# Side-chain swaps in a minibinder against an SseB N-terminal domain protein

An aspartate sat on one strand of the target, a bacterial SseB protein N-terminal domain-containing protein, and the starting 90-residue minibinder met it with two arginines. All structures and binding effects described here came from computer prediction, not from bench experiments.

Target: MGLFNKILNKKQDAQPLMQNNTEDPIENIDGISLLDRHEKGLLDDNSFLRSFGKVKVYYSTPFGDYKDGGSKLFVLPAHNKTAYLPVFTSSARAMEFYEKVGRIGFIIMENSFVSFLTSTKIMNEGNSPIKMGAVIDPGYYGVTIDADILDTVINIMK

Starting binder: MSSLLFLAKNAKLRYRFLRNLLFRQLYRELKALKEAGGMSDERFEELLEEGEELIDEAFEEYSDVDDDDVIFFLLVDVKTGKISIKVSKR

A model of the two together, with the target as the first chain:
Amino acid sequence: MGLFNKILNKKQDAQPLMQNNTEDPIENIDGISLLDRHEKGLLDDNSFLRSFGKVKVYYSTPFGDYKDGGSKLFVLPAHNKTAYLPVFTSSARAMEFYEKVGRIGFIIMENSFVSFLTSTKIMNEGNSPIKMGAVIDPGYYGVTIDADILDTVINIMK
Amino acid sequence: MSSLLFLAKNAKLRYRFLRNLLFRQLYRELKALKEAGGMSDERFEELLEEGEELIDEAFEEYSDVDDDDVIFFLLVDVKTGKISIKVSKR
């Protein structure tokens, strides 16, 4: 689950030869396809990250309302003083997750993954006692990006 | 928990409660975008008003459906500022 921490330890892998001569519009390559290919070893970490930055993702900000009353942060635990913001490859997965954990009245935001991470970085630059990373499709792929590598990952995605 | 039980026994109050939760979360989401530098104050107010109207229209349109049978959510395209509402069956 910490696959992208290896990226910090290796500055550059050799890029594979360009083999995708077919022009697929960005919106024809969904995030599930990239996740599946990466999991099967068909994409290295940098190629996955460069492509996934343009993927449309779905999420809500973490502060929200719980069905049993009160408000809380809907995040997943991570390392000490950090947490993962859940982010999803479809609105259906976002709805499924939030309903399962008892969130009500949530709004699903649709954005590019790199824009989501950039907003997360800006949030971390505030005086928050807990720094946020991301977890893609918790309960499915569960790919994590720790809070301390957000800058590196964002730079790869540009 | 007893307040949720009370609201479940009064469908009109329950709809107003759920509607107000969506208004509050819409505000939270748009405020987060504004603080991240994604919109001006004027654009924030426009999207907030637009989203609130969509929530009201959805609750009117689906007023004859048991709210235990459906899920309402807003989908906000951050890049374009386009807001749409989705209704999904459980």

The binder's second helix lay across that aspartate, target Asp65, and the loop around target Ile107. Its first strand paired with the target's backbone at Ile108 and Glu110. Each trial made swaps in the template, meaning the best binder so far.

## Trial 1: Arg24 to Met, Leu75 to Phe

Binder Arg24 formed a salt bridge with target Asp65, while Leu75 rested against target Tyr58 and Ile108. The swaps rendered the binder far less potent in the prediction. No reliable complex emerged; either the lost charge or the bulkier ring could have been responsible.

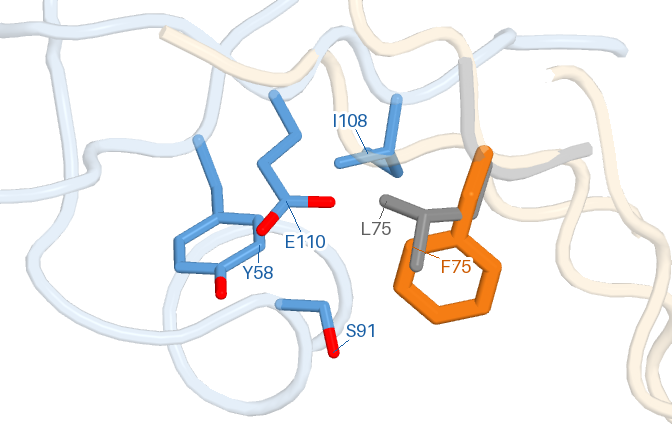
Leu75 to Phe, overlaid on the template's pose near target Tyr58 and Ile108, with the old side chain gray, the new one orange and target residues blue. Dashes in these pictures mark polar contacts in a single prediction; a bond that most other predictions lack is treated as absent in the text.

## Trial 2: Glu29 to Met

Binder Glu29 hydrogen-bonded to target Thr61, including its backbone, and touched Ser60, Ile107 and Met109. Upon this swap, the modelled complex formed much less readily. Its arrangement was uncertain, probably because methionine could not replace the carboxylate's hydrogen bonds.

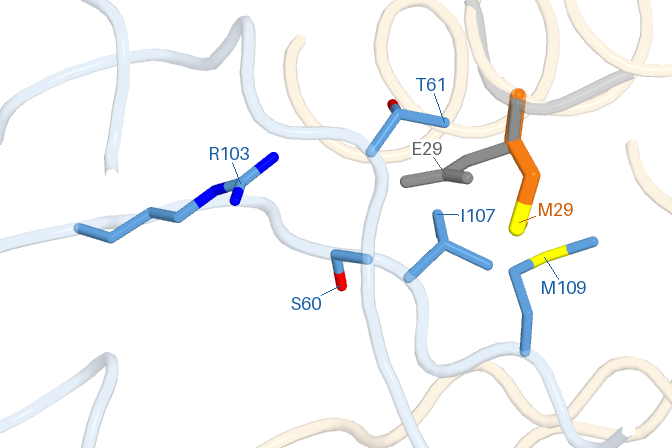
Glu29 to Met, overlaid on the template's pose near target Thr61, Ile107 and Met109.

## Trial 3: Lys86 to Val

Lys86, on the binder's second strand, had no consistent target contact. Predicted binding after the swap was much stronger, and this variant became the template. The binder shifted, and Val86 merely grazed target Asn5, too little to explain the gain. Valine favors strands and may have steadied the binder's sheet.

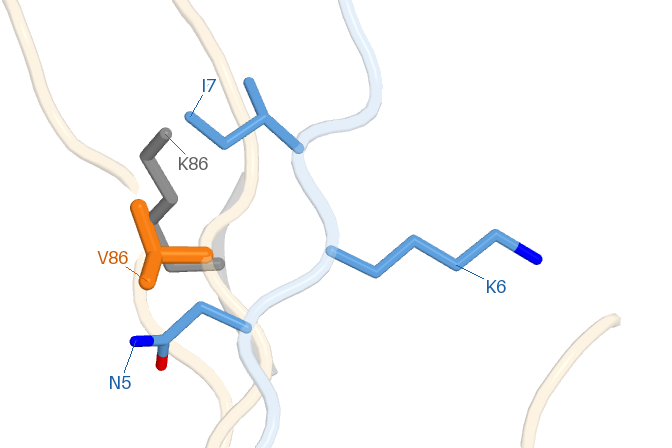
Lys86 to Val near target Asn5, with the old binder overlaid on the new pose.

## Trial 4: Leu33 to Gly, Lys89 to Gly

Binder Leu33 leaned on target Met109, and Lys89 brushed target Met1. According to the structural model, the swaps sharply decreased binding. The binder had no dependable placement. Glycine removes side-chain packing and loosens helices and strands, so either swap might have contributed.

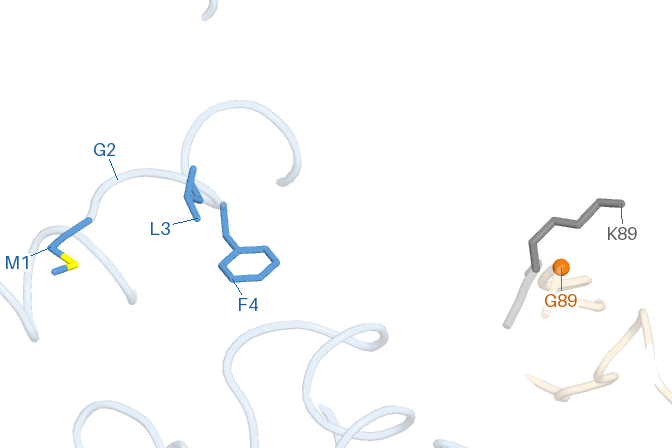
Lys89 to Gly near target Met1 through Phe4.

## Trial 5: Leu26 to His

Leu26, in the binder's second helix, packed against target Ile107. Per the model, histidine probably lowered affinity a great deal. No convincing complex was found, suggesting that a polar ring suited this hydrophobic spot poorly.

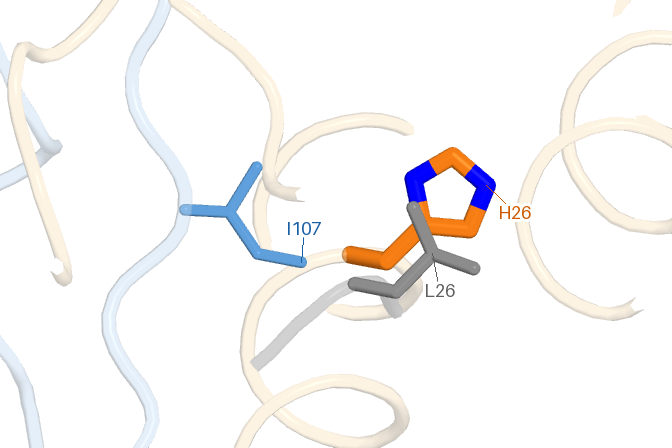
Leu26 to His, overlaid on the template's pose beside target Ile107.

## Trial 6: Arg28 to Phe

Binder Arg28 lay against target Phe63 and formed a salt bridge with Asp65. The variant's predicted affinity decreased steeply. The binder moved, Phe28 found no lasting partner, and Gln25 lost contact with target Phe106 and Ile107. Arginine's combination of reach and charge had apparently helped position the helix.

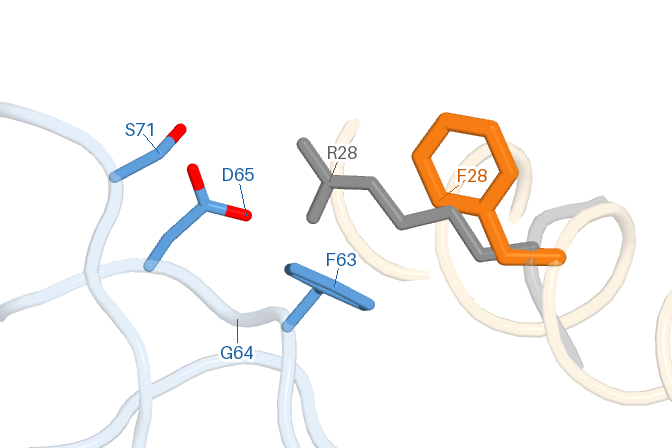
Arg28 to Phe near target Phe63 and Asp65.

## Trial 7: Leu21 to Phe, Lys82 to Phe

Binder Leu21 touched target Asp65 and Ile104, whereas Lys82 had no regular partner. The pair rendered the binder far less potent in the model, which could not place it confidently. Crowding at position 21 was plausible, but the swaps were not tested separately.

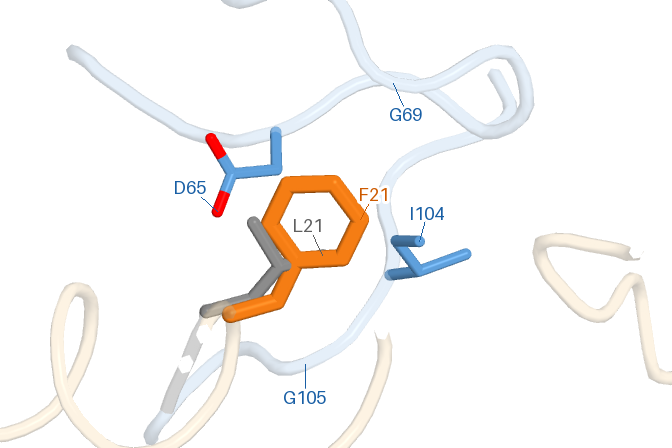
Leu21 to Phe near target Asp65 and Ile104.

## Trial 8: Ala32 to Gln, Val78 to Tyr

Binder Ala32 skimmed target Thr61. Val78 contacted target Met109, Glu110 and Asn111, sharing a backbone hydrogen bond with Glu110. Upon these swaps, the complex was predicted to form much less readily. Its geometry was unresolved, and either larger side chain may have lacked room.

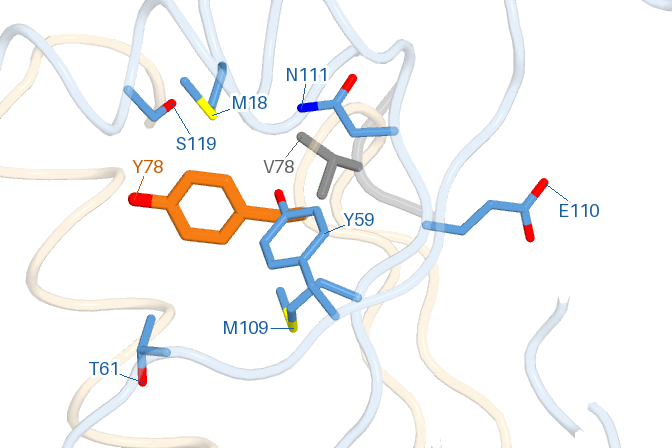
Val78 to Tyr, overlaid on the template's pose near target Met109, Glu110 and Asn111.

## Trial 9: Arg24 to Gln, Glu50 to Gln

Binder Arg24 paired with target Asp65, while Glu50, in the third helix, held no stable contact. Computed binding after the swaps was much weaker, with no trustworthy pose. Both trials that removed Arg24 pointed to its salt bridge, although each included a second swap.

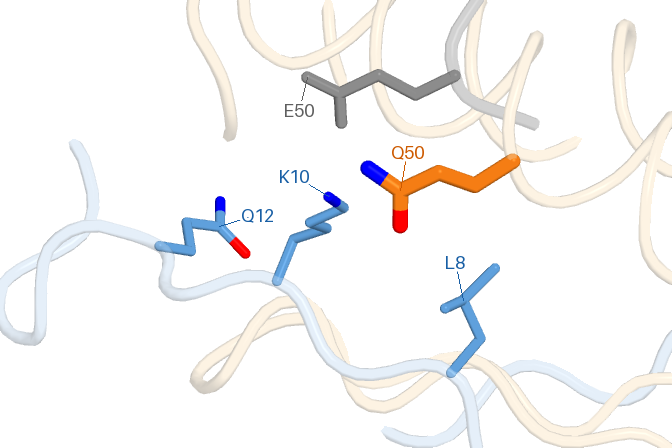
Glu50 to Gln near target Leu8, Lys10 and Gln12.

## Trial 10: Leu18 to Tyr, Leu22 to Met

In the binder's second helix, Leu18 had no persistent contact and Leu22 sat on target Gly105. According to the structural model, the swaps increased binding, and both entered the template. Tyr18 lightly touched target Ile104, and Met22 stayed on Gly105. A longer ring or a more flexible chain may have fitted this loop better.

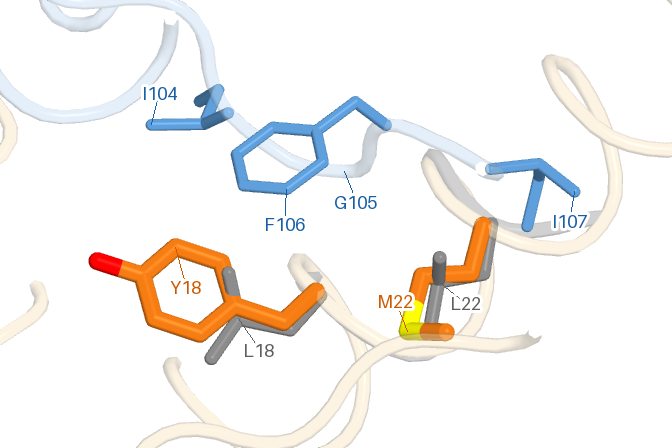
Leu18 to Tyr and Leu22 to Met near target Ile104 and Gly105.

## Trial 11: Phe17 to Tyr

Binder Phe17 packed against target Ile104. Per the model, tyrosine probably lowered affinity. The pose changed, leaving Tyr17 only glancing contacts with target Gly69 and Ile104. The added hydroxyl may have disturbed a close hydrophobic fit.

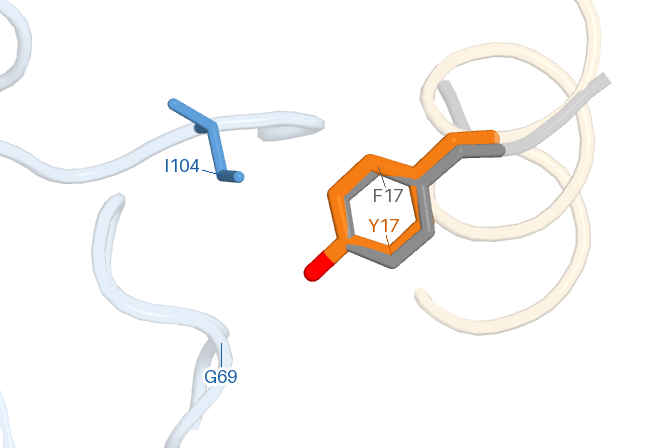
Phe17 to Tyr near target Gly69 and Ile104, with the old binder overlaid on the new pose.

## Trial 12: Leu26 to His

Binder Leu26 still rested on target Ile107 when this swap was repeated in the newer template. The variant's predicted affinity decreased greatly. Again no credible pose appeared, reinforcing the inference that this contact needed a nonpolar side chain.

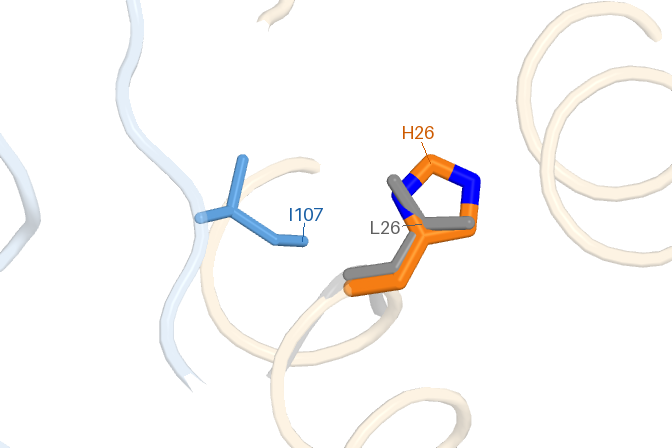
Leu26 to His beside target Ile107.

## Trial 13: Gly37 to Asp, Asp77 to Ser

Binder Gly37 had no steady partner, and Asp77 lay near the similarly negative target Glu110. The swaps rendered the binder more potent in the prediction and were carried forward. Asp37 touched target Met18, and Ser77 packed against Glu110 and hydrogen-bonded to it, while binder Val78 lost contact with target Met109. Trading repulsion for a hydrogen bond likely helped, though neither swap was isolated.

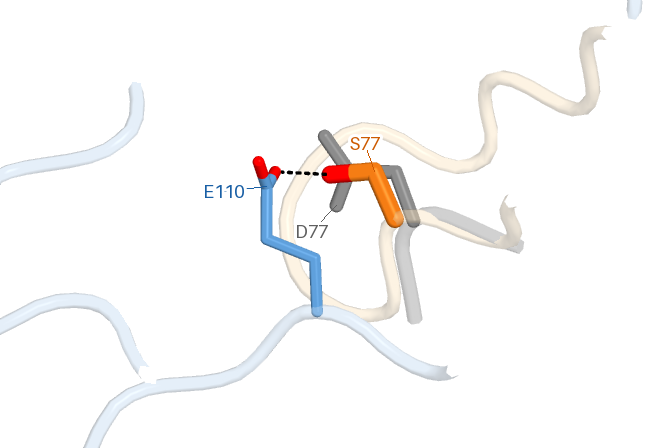
Asp77 to Ser beside target Glu110.

## Trial 14: Leu4 to Gln, Leu47 to His

Leu4, in the binder's first helix, contacted target Lys67 and Asp68, while Leu47, in the third, met target Leu17. Upon these swaps, the modelled complex formed less readily. Gln4 lost its contacts, whereas His47 remained against Leu17. Either polar replacement may have weakened packing.

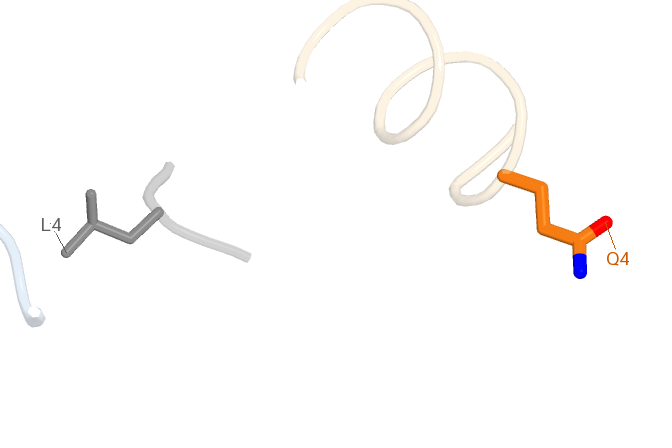
Leu4 to Gln, with the old binder overlaid on the new pose and no target residue near enough to draw.

## Trial 15: Gln25 to Leu, Leu74 to Phe

Binder Gln25 hydrogen-bonded to the backbone of target Phe63 and lay against Gly105, Phe106 and Ile107. Leu74 touched target Ile107 and shared a backbone hydrogen bond with Ile108. Predicted binding after the swaps was far weaker. No well-defined complex remained, perhaps because leucine lacked the amide or phenylalanine crowded the paired strands.

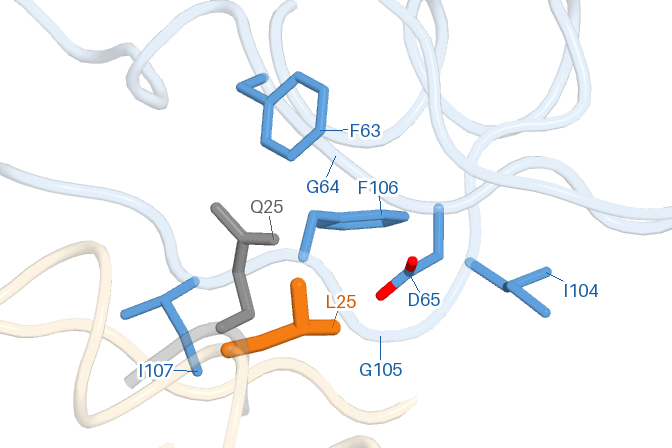
Gln25 to Leu, overlaid on the template's pose near target Phe63 and Gly105 through Ile107.

## Trial 16: Asp66 to Ser

Asp66, in a binder loop, made no sustained target contact. According to the structural model, the swap left binding essentially unaffected, and the template was retained. Ser66 also lacked a partner, which likely explained the tolerance, although binder Leu4 lost contact with target Lys67.

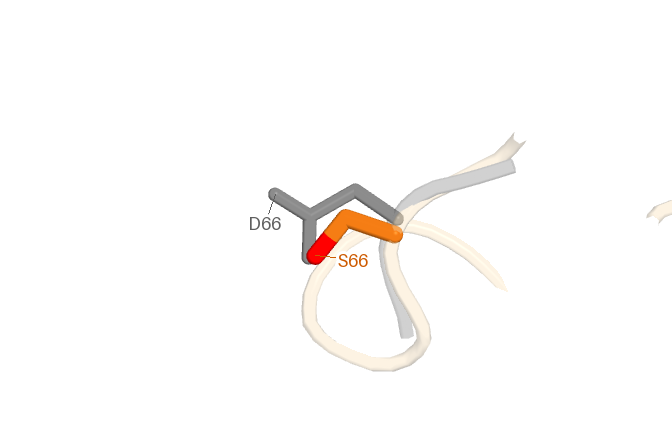
Asp66 to Ser, with no target residue near enough to draw.

## The resulting design

The best binder came from trial 13, combining Leu18 to Tyr, Leu22 to Met, Gly37 to Asp, Asp77 to Ser and Lys86 to Val. Its interface was confidently modelled, and its predicted binding far exceeded that of the starting design.

Final binder: MSSLLFLAKNAKLRYRFYRNLMFRQLYRELKALKEADGMSDERFEELLEEGEELIDEAFEEYSDVDDDDVIFFLLVSVKTGKISIVVSKR

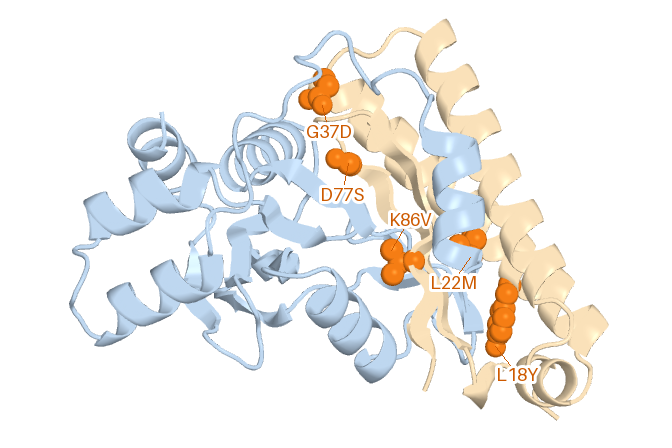
The whole final complex, with the target pale blue, the binder pale orange and side chains that differ from the start as orange spheres.

## What this target wanted

The predictions favored a helix and a strand flanking target Ile107. On the binder's helix, single swaps supported Phe17 against target Ile104, nonpolar Leu26 against Ile107, positive Arg28 at Asp65 and hydrogen-bonding Glu29 at Thr61. Paired swaps gave less direct support for keeping Arg24, the amide of Gln25, and leucines at 21 and 33, and for adopting Tyr18, Met22 and Asp37.

Along the binder's strand, the favored design kept backbone pairing through Leu74, Val76 and Val78, with small, neutral Ser77 facing target Glu110. Valine was strongly preferred to lysine at binder position 86, despite minimal contact.

The predictions argued against removing the helix's salt bridges or hydrogen bonds and against making its hydrophobic contacts polar. More tentatively, they disfavored a negative charge beside target Glu110, glycine at binder positions 33 and 89, and aromatic bulk at 21, 74, 75 and 78.